The starting design is an antibody Fv set against a largely helical surface of 4-carboxymuconolactone decarboxylase.

Target: MIEYPENYLTFQEMFPELIQAHEHAGTLARNVGPIDVKTGHLIQLAACVALRSEGGAHSHARRAIAAGASSEEIYHMIALLVDTVGFSTAAAAFSWMNDIIGTNL

Starting Fv: VH: DVQLVESGGGLVQPGGSRKLSCAASGFTLQYNSMHWVRQAPEKGLEWVAYISTGSTQIYYADTVKGRFTISRDNPKNTLFLQMTSLRSEDTAMYYCARLYEHDFVPLFYVDVWGAGTTVTVSS VL: DIQLTQSPASLAVSLGQRVTISCRASESVNGFRFDYLQWYQQKPGQPPKLLIYAASHLQSGVPARFSGSGSGTDFSLNIHPVEEDDIAMYFCQQSLNLRLTFGGGTKLEIK

Predicted complex (target, then binder):
Amino acid sequence: MIEYPENYLTFQEMFPELIQAHEHAGTLARNVGPIDVKTGHLIQLAACVALRSEGGAHSHARRAIAAGASSEEIYHMIALLVDTVGFSTAAAAFSWMNDIIGTNL
Amino acid sequence: DVQLVESGGGLVQPGGSRKLSCAASGFTLQYNSMHWVRQAPEKGLEWVAYISTGSTQIYYADTVKGRFTISRDNPKNTLFLQMTSLRSEDTAMYYCARLYEHDFVPLFYVDVWGAGTTVTVSS
Amino acid sequence: DIQLTQSPASLAVSLGQRVTISCRASESVNGFRFDYLQWYQQKPGQPPKLLIYAASHLQSGVPARFSGSGSGTDFSLNIHPVEEDDIAMYFCQQSLNLRLTFGGGTKLEIK
Repeated sequence: MIEYPENYLTFQEMFPELIQAHEHAGTLARNVGPIDVKTGHLIQLAACVALRSEGGAHSHARRAIAAGASSEEIYHMIALLVDTVGFSTAAAAFSWMNDIIGTNL
Repeated sequence: DVQLVESGGGLVQPGGSRKLSCAASGFTLQYNSMHWVRQAPEKGLEWVAYISTGSTQIYYADTVKGRFTISRDNPKNTLFLQMTSLRSEDTAMYYCARLYEHDFVPLFYVDVWGAGTTVTVSS
Repeated sequence: DIQLTQSPASLAVSLGQRVTISCRASESVNGFRFDYLQWYQQKPGQPPKLLIYAASHLQSGVPARFSGSGSGTDFSLNIHPVEEDDIAMYFCQQSLNLRLTFGGGTKLEIK
């Protein structure tokens, strides 16, 4: 099945105040505790893997790398998830991380 | 309100140095990668430098490499551009700019620009 | 680096007319199913303001008379109907990689 990432942007355009409130909640969540930027993005990346959200996984992987995550840490995160989310989900995530690793994103 | 306010510009002689600051308010700088972009008088926009949230990815335009240094102080919500060996070609309005990164799709672009600060290198 | 070529460099039109500004990239700006092509408006004495992101998506608060189209290497900004408030410079910009590049700009004037 082809994913249609434009649907998120279309929904955002239909309900701008709702999405603004949602984004504000995310901003607040990032600032309320001690988890650093890198660890926070790795956590959210793992959640995106579990939800099969390719777009979210790409976004949080880029931001984890921007915050200092190594490729080894990203692949280790995938390996940690095999027992939690199952091999097929982890294999999909492995493919998605290959889209990001070594790029200038 | 999200705002970026640059400071530290002014008149400087060729070969001189300047350090620009960009103060962020209304958001936490540590969650955004940042750029400097400049615009010479009556000219187009020229990208200058990039710094990632963790300062682990830093890139410069070829025209400034070796002379300019981008840095950030995340606790103080401030971005910097240290300029040295200034030339008349560096005369420009300097903007700091925030990279927006979407949470649900792999989309990113500059969404917020500062007001700018002018650096004039007189010969 | 990805070169962006804008045309025309300037134009003057009457109020209510349609304006089309072209931006051509030296290589595709498509990645992850998005075209990383933005349009910015810059009024005299002001910083750039985001109008369009991802080739065709309107930034919040931007009037619907602005629209963007195109894909890959060829993109257009359309303004219809042109209003006096639209007197500005317009720039395309790519963000496919972190080394941003900008078109040379288009000056819009009202006759």

Numbering is sequential along each chain rather than by an antibody scheme, and residues not marked VH or VL belong to the target. Structures and outcomes are all computed, with each effect resting on a model's assessment of the interface rather than on a measurement.

CDR-H3 occupies the middle of the site. VH Glu101 pairs with target Arg62, VH Asp103 with Arg30 and Arg63, and VH Phe104 rests against Tyr8 and His22. CDR-H1 lies by Arg30 and Asn31, while CDR-H2 hydrogen-bonds to the backbone of Ala66 and Ala67. VL covers the N-terminal helix from Pro5 to Glu13 and reaches the C-terminal region around Asp99. Each mutant is compared with the baseline, the best design up to that point.

## Mutant 1: CDR-H3

With tyrosine in place of VH Glu101 and leucine in place of VH Phe104, the Fv is predicted to bind far worse. The glutamate paired with Arg62, and the phenylalanine lay against Tyr8 and His22. The model cannot place this mutant reliably, so its contacts are unknown. Losing either the charge or the ring could be responsible.

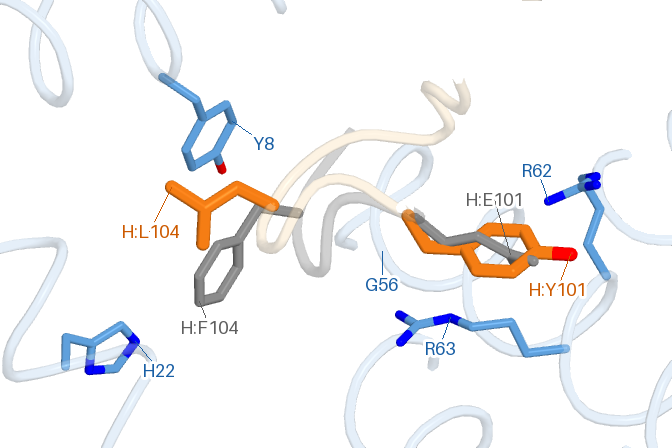
VH Glu101 to tyrosine and Phe104 to leucine, overlaid on the earlier pose near Tyr8, His22, Arg62 and Arg63, with old side chains gray, new ones orange and target residues blue. Dashes in these pictures mark polar contacts in a single prediction; the description keeps to bonds found in a majority of the models.

## Mutant 2: CDR-H3 and CDR-L2

Leucine in place of VH Phe108 and glutamine in place of VL Leu58 leave predicted binding about the same. The leucine lies against Arg62 as the ring did, and VL position 58 gives up only a marginal contact with Glu13. The VH Glu101 salt bridge and hydrogen bonds to Glu6 and Gln12 disappear, perhaps offset by a new bond from the VH Pro106 backbone to Arg62.

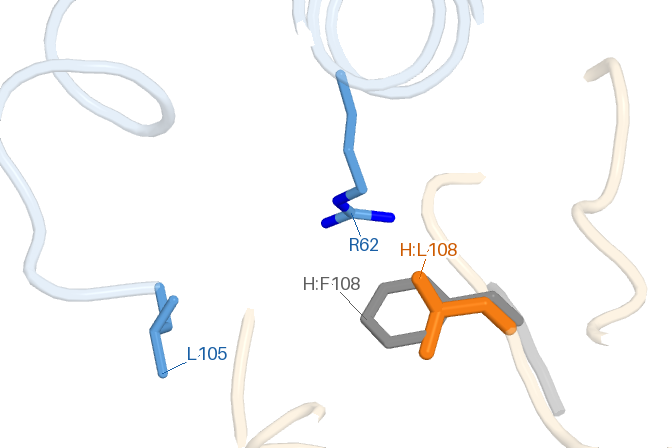
VH Phe108 to leucine, with target Arg62 and Leu105.

## Mutant 3: CDR-L1

Arginine in place of VL Gly31, with leucine in place of VL Phe34, is predicted to strengthen binding. The glycine made no lasting contact, whereas the arginine reaches the backbone of Asp99 and hydrogen-bonds to it. The leucine keeps Pro5 but releases Leu9, and VL His57 settles against Glu6 and Glu13. The added reach is a plausible cause, though neither mutation is isolated. Both enter the baseline.

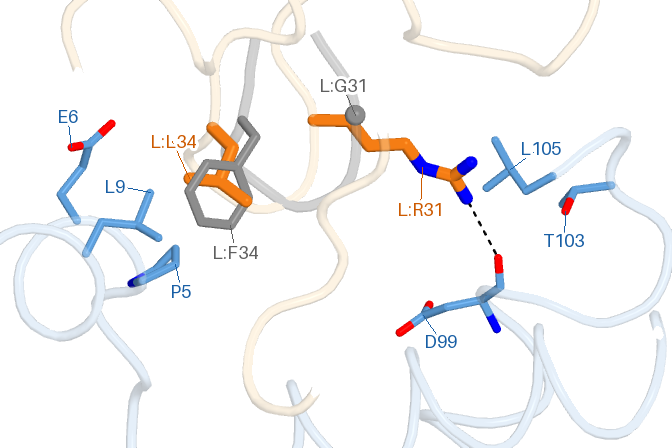
VL Gly31 to arginine and Phe34 to leucine, with target Pro5, Leu9, Asp99 and Leu105.

## Mutant 4: CDR-H2 and the VL framework

Predicted binding hardly moves with isoleucine in place of VH Tyr59 and serine in place of VL Tyr53. The VH tyrosine only grazed Asn104, but the VL tyrosine touched Leu9 and hydrogen-bonded to Gln12. Neither replacement keeps a stable contact, so these interactions seem to contribute little.

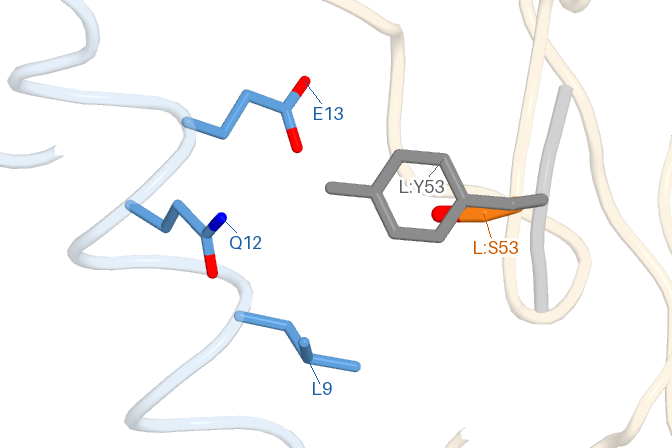
VL Tyr53 to serine, with target Leu9, Gln12 and Glu13.

## Mutant 5: CDR-H2 and CDR-H3

The mutant with arginine in place of VH Ser55 and tyrosine in place of VH Asp103 is predicted to bind much worse. VH position 55 stays at the fringe of Ala66. The tyrosine lies against Glu23, Gly26 and Arg63 and hydrogen-bonds to Thr27, but the salt bridges to Arg30 and Arg63 are gone. A neutral ring is probably a poor substitute for a carboxylate between arginines, although VH Thr56 also loses its bond to Ala66.

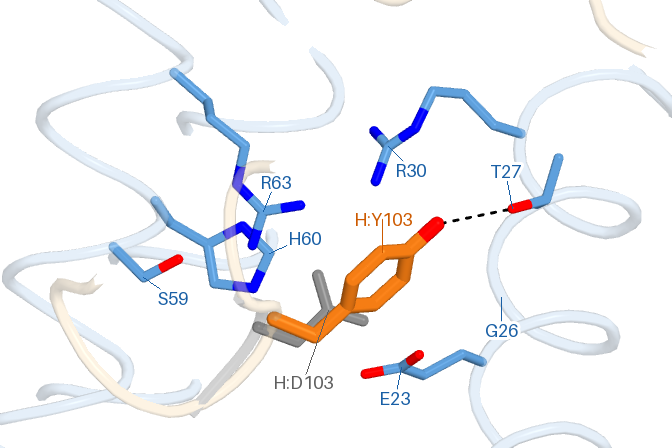
VH Asp103 to tyrosine, with target Glu23, Thr27, Arg30 and Arg63.

## Mutant 6: CDR-H2 and CDR-L1

Alanine in place of VH Gly54 and aspartate in place of VL Arg33 have no appreciable effect on predicted binding. The alanine preserves the backbone hydrogen bond with Ala66 and adds contact with Ala67. VL position 33 touches Pro5 with either charge, which suggests that charge matters little there.

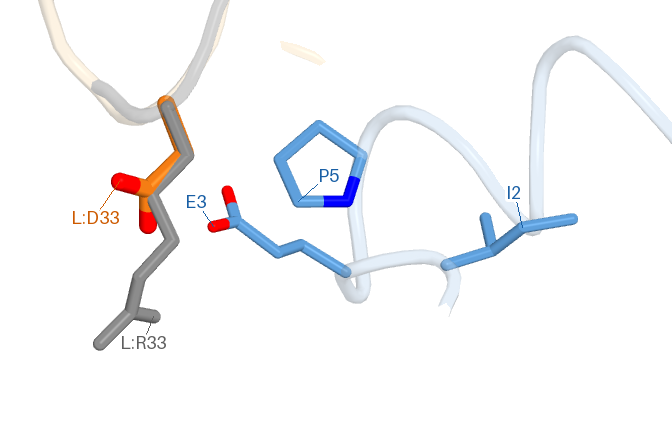
VL Arg33 to aspartate, with target Ile2, Glu3 and Pro5.

## Mutant 7: CDR-H2 and CDR-L1

Putting asparagine in place of VH Thr56 and arginine in place of VL Leu34 is predicted to weaken binding. The threonine bonded to the Ala66 backbone and touched Gly68, while the asparagine bonds to the Ile65 backbone instead. The arginine only skims Pro5, where leucine sat snugly, and a long charged side chain may suit that nonpolar spot poorly. Either mutation could carry the cost.

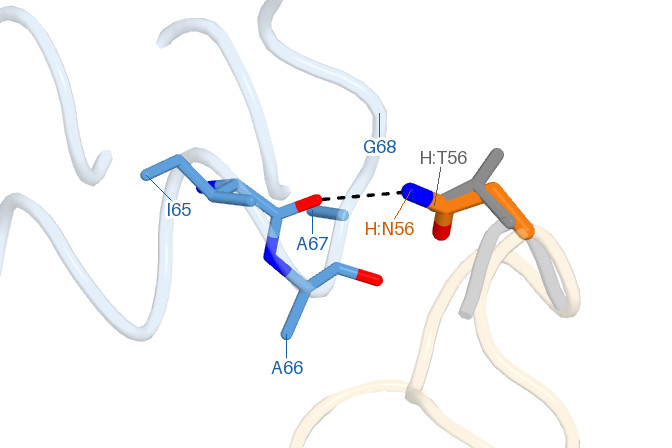
VH Thr56 to asparagine, with target Ile65, Ala66 and Gly68.

## Mutant 8: CDR-H1

With asparagine in place of VH Thr28 and histidine in place of VH Tyr31, the Fv is predicted to bind better. In the baseline the threonine only brushes Asn31, and both new side chains hydrogen-bond to it. The histidine stays against Arg30 but gives up the tyrosine's contact with Val37 and its bond to the Arg30 backbone. The target's amide, both donor and acceptor, seems well matched by these polar partners. The pair is carried forward.

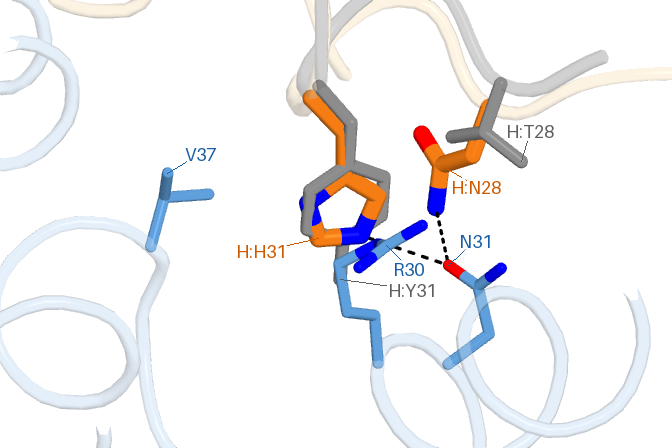
VH Thr28 to asparagine and Tyr31 to histidine, with target Arg30, Asn31 and Val37.

## Mutant 9: CDR-H3 and CDR-L1

Binding is predicted to weaken with threonine in place of VH Asp103 and phenylalanine in place of VL Leu34. The threonine makes only glancing contacts where the aspartate bridged Arg30 and Arg63. The phenylalanine touches Glu6 and Leu9 as well as Pro5, yet it restores a residue from an earlier, lower-ranked design and may share the blame. Taken with mutant 5, the result points to a need for negative charge at VH position 103.

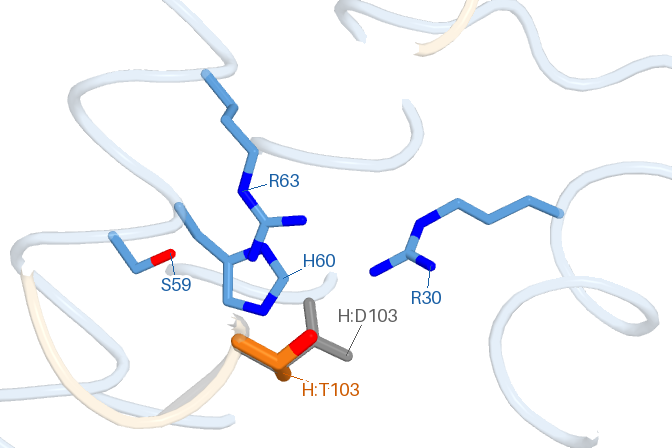
VH Asp103 to threonine, with target Arg30, Ser59, His60 and Arg63.

## Mutant 10: CDR-H2

Glycine in place of VH Tyr50, together with alanine in place of VH Ser52, is predicted to weaken binding sharply. The alanine still touches Ala66 but has no hydroxyl to bond to its backbone, and VH Thr53 and VH Gly54 lose their hydrogen bonds too. The serine may organize this network. The tyrosine had no persistent target contact, but replacing it with glycine could also loosen the loop.

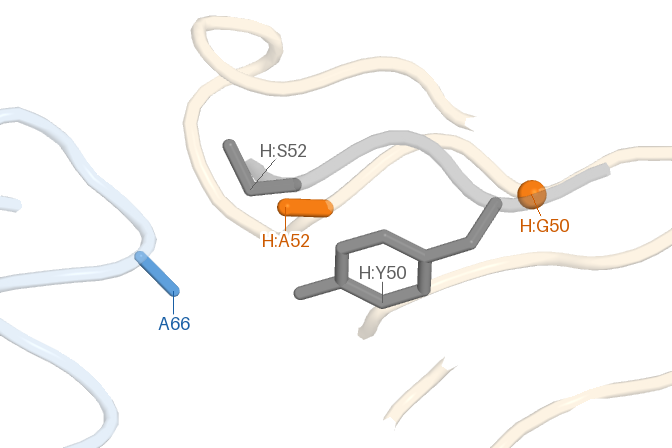
VH Tyr50 to glycine and Ser52 to alanine, with target Ala66.

## Mutant 11: CDR-H2 and CDR-L1

An Fv with tyrosine in place of VH Thr56 and glycine in place of VL Arg31 is predicted to bind worse. The tyrosine lies over Ala67 and Gly68 without the threonine's bond to Ala66, and neighbouring CDR-H2 hydrogen bonds lapse. The glycine abandons Asp99 and Leu105. Both edges of the interface lose contacts, so the cost cannot be assigned to one.

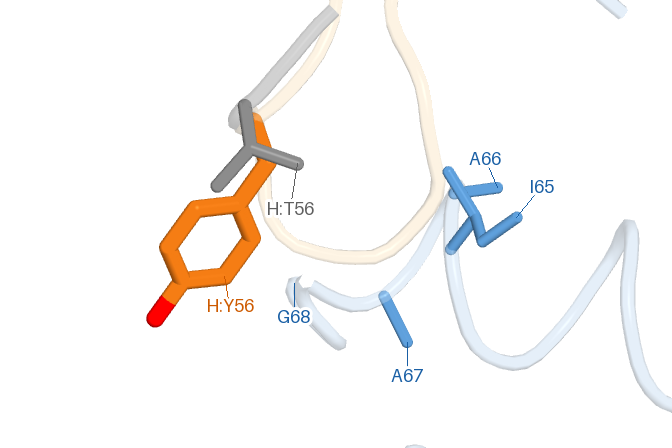
VH Thr56 to tyrosine, with target Ala66, Ala67 and Gly68.

## Mutant 12: CDR-H3 and CDR-L1

Leucine in place of VH Phe104 and histidine in place of VL Arg31 leave predicted binding essentially unchanged. The leucine loses His22 but keeps Tyr8 and the backbone bond with Gly56. The histidine retains Leu105 without bonding to Asp99, so that bond appears dispensable. Since leucine is tolerated here, the mutation at VH Glu101 becomes the likelier cause of the drop in mutant 1.

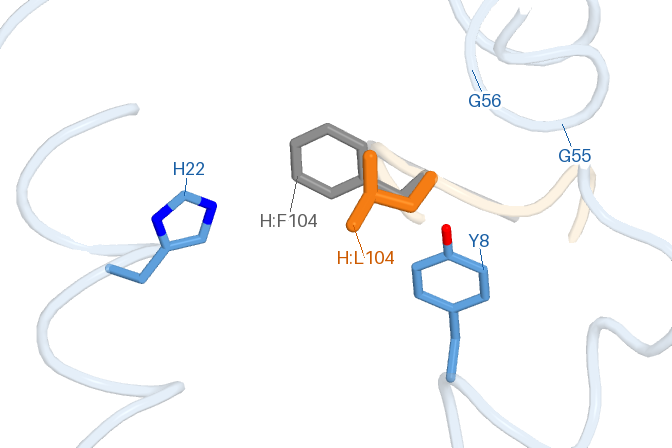
VH Phe104 to leucine, with target Tyr8, His22 and Gly56.

## Mutant 13: CDR-L2 and CDR-L3

The prediction is much the same with leucine in place of VL Ser60 and valine in place of VL Leu98. The new leucine exchanges a hydrogen bond to Gln20 for simple packing, and the valine meets Leu105 instead of grazing Arg62 and Asn104. These look like permissive positions at the rim.

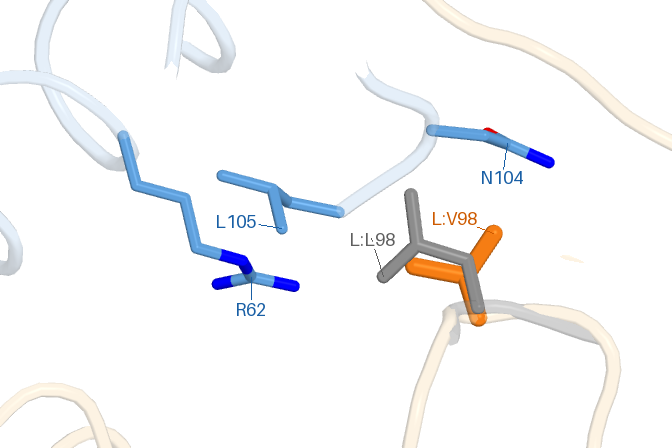
VL Leu98 to valine, with target Arg62, Asn104 and Leu105.

## Mutant 14: CDR-H2 and CDR-H3

With arginine in place of VH Ser52 and methionine in place of VH Val105, the Fv is predicted to bind far worse. The methionine keeps Pro5 and Tyr8 and adds Leu9. The arginine bonds to the Leu105 backbone instead of Ala66 and brings positive charge close to Arg62, while VH Thr53 again loses its hydrogen bonds. Repulsion and a disturbed CDR-H2 are the likelier explanation.

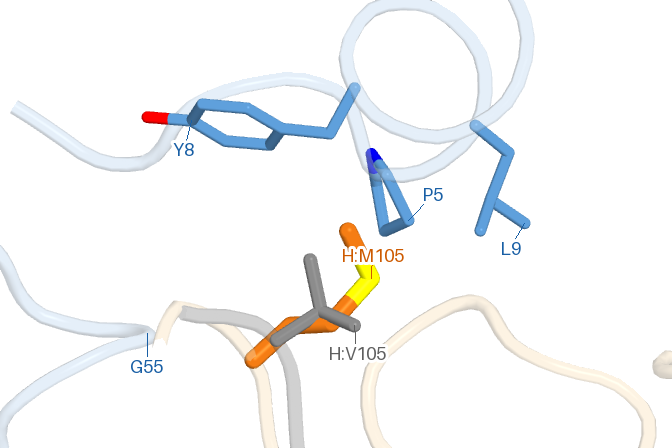
VH Val105 to methionine, with target Pro5, Tyr8 and Leu9.

## Mutant 15: CDR-H1 and CDR-H3

Aspartate in place of VH Ser33 and isoleucine in place of VH Val105 are predicted to strengthen binding. The serine was just within reach of Ala66, whereas the aspartate forms a salt bridge with Arg62, joining VH Glu101 there. The isoleucine extends the valine's nonpolar contact from Pro5 and Tyr8 to Leu9. Each suits its surroundings, and both join the baseline.

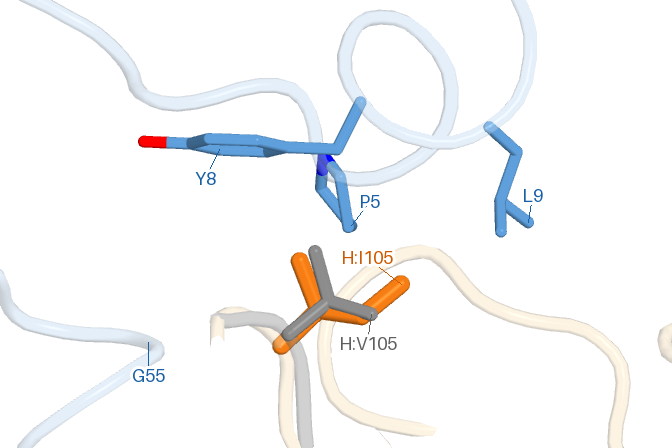
VH Val105 to isoleucine, with target Pro5, Tyr8 and Leu9.

## Mutant 16: CDR-H3

Serine in place of VH His102 and valine in place of VH Ile105 make little difference to predicted binding. The serine loses Gln12 but keeps the main-chain bond to Ser59, and the valine withdraws from Leu9. This suggests that VH Asp33 supplied most of the preceding gain, though the serine and new CDR-L2 bonds to Glu13 and Gln20 cloud the comparison.

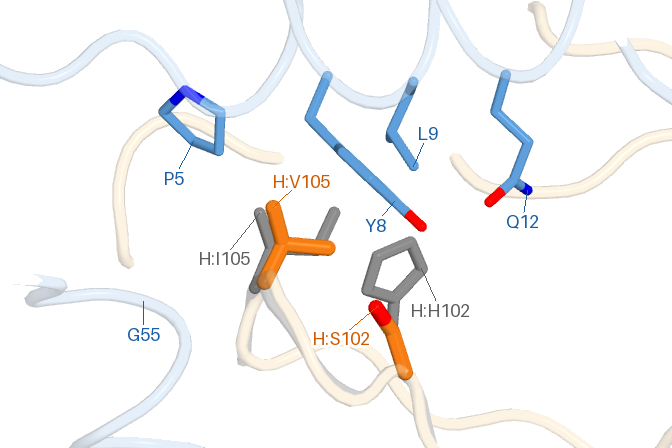
VH His102 to serine and Ile105 to valine, with target Pro5, Tyr8, Leu9 and Gln12.

## Mutant 17: CDR-L2

Predicted binding holds steady with phenylalanine in place of VL His57 and tyrosine in place of VL Leu58. The phenylalanine covers Glu6, Leu9 and Glu13 as the histidine did, without its hydrogen bonds to the glutamates. VL position 58 goes from grazing Glu13 to bonding with it through the main chain. Ring packing may matter more here than the histidine's polarity.

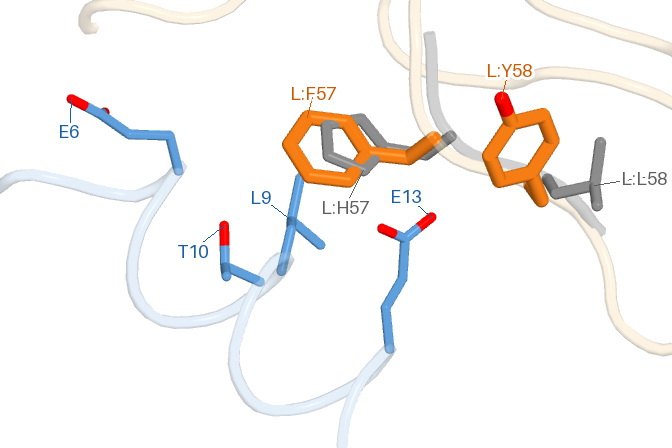
VL His57 to phenylalanine and Leu58 to tyrosine, with target Glu6, Leu9 and Glu13.

## Mutant 18: CDR-H2 and CDR-L1

Lysine in place of VH Gly54, with phenylalanine in place of VL Arg31, is predicted to weaken binding greatly. The lysine keeps the backbone bond with Ala66 and touches Ala67, as alanine did, so its contacts reveal no fault. The phenylalanine drops the arginine's bonds to Asp99 and Thr103 and lies against His58, Asp99, Ile100 and Leu105, while VL Phe32 loses Asp99 and Ile100. Histidine was tolerated without the Asp99 bond, so displacement of VL Phe32 may matter more, though the lysine cannot be excluded.

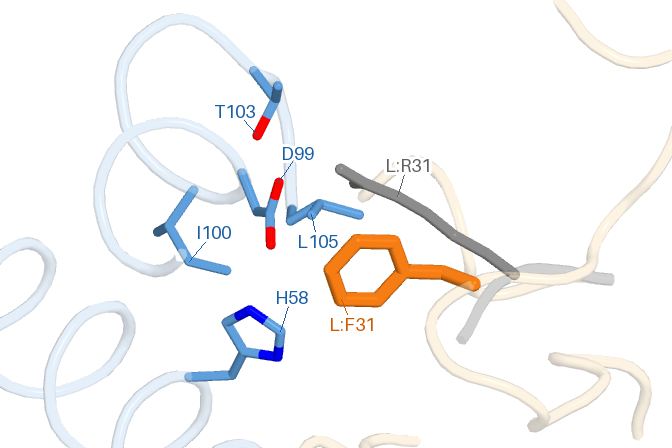
VL Arg31 to phenylalanine, with target His58, Asp99, Ile100, Thr103 and Leu105.

## What the target asks of a binder

The best design is mutant 15, which is predicted to bind far better than the start. It carries Asn28, His31, Asp33 and Ile105 in VH, and Arg31 and Leu34 in VL.

Final Fv: VH: DVQLVESGGGLVQPGGSRKLSCAASGFNLQHNDMHWVRQAPEKGLEWVAYISTGSTQIYYADTVKGRFTISRDNPKNTLFLQMTSLRSEDTAMYYCARLYEHDFIPLFYVDVWGAGTTVTVSS VL: DIQLTQSPASLAVSLGQRVTISCRASESVNRFRLDYLQWYQQKPGQPPKLLIYAASHLQSGVPARFSGSGSGTDFSLNIHPVEEDDIAMYFCQQSLNLRLTFGGGTKLEIK

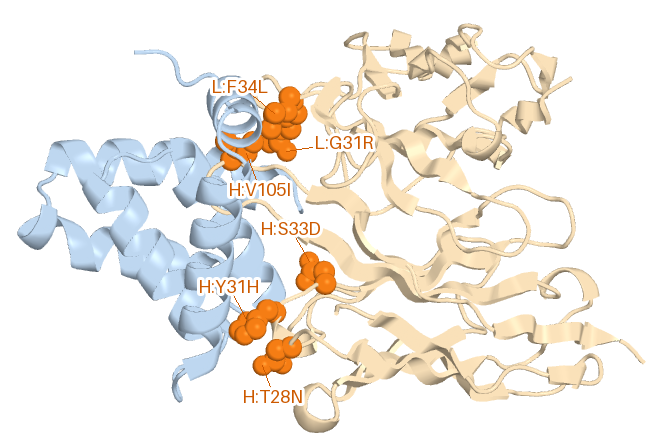
The final complex, with the target pale blue, the Fv pale orange and side chains that differ from the start as orange spheres.

Because the mutations come in pairs, single-position preferences remain inferences. The predictions chiefly favor carboxylates facing the target's arginines: VH Asp103 at Arg30 and Arg63, and VH Asp33 and VH Glu101 at Arg62. They also favor small hydroxyl side chains at VH positions 52 and 56, bonding to the backbone around Ala66, and polar partners for Asn31 at VH positions 28 and 31.

The patch around Pro5, Tyr8 and Leu9 suits nonpolar side chains: phenylalanine or leucine at VH position 104, valine or isoleucine at VH position 105, and leucine at VL position 34. Near the target's C-terminus, arginine or histidine serves at VL position 31, with VL Phe32 against Asp99 and Ile100. CDR-L2 and the rim tolerate considerable variation.

The predictions argue against neutralizing the CDR-H3 acids, placing positive charge near Arg62, disturbing the CDR-H2 hydrogen bonds, or crowding VL Phe32 with a neighbouring phenylalanine.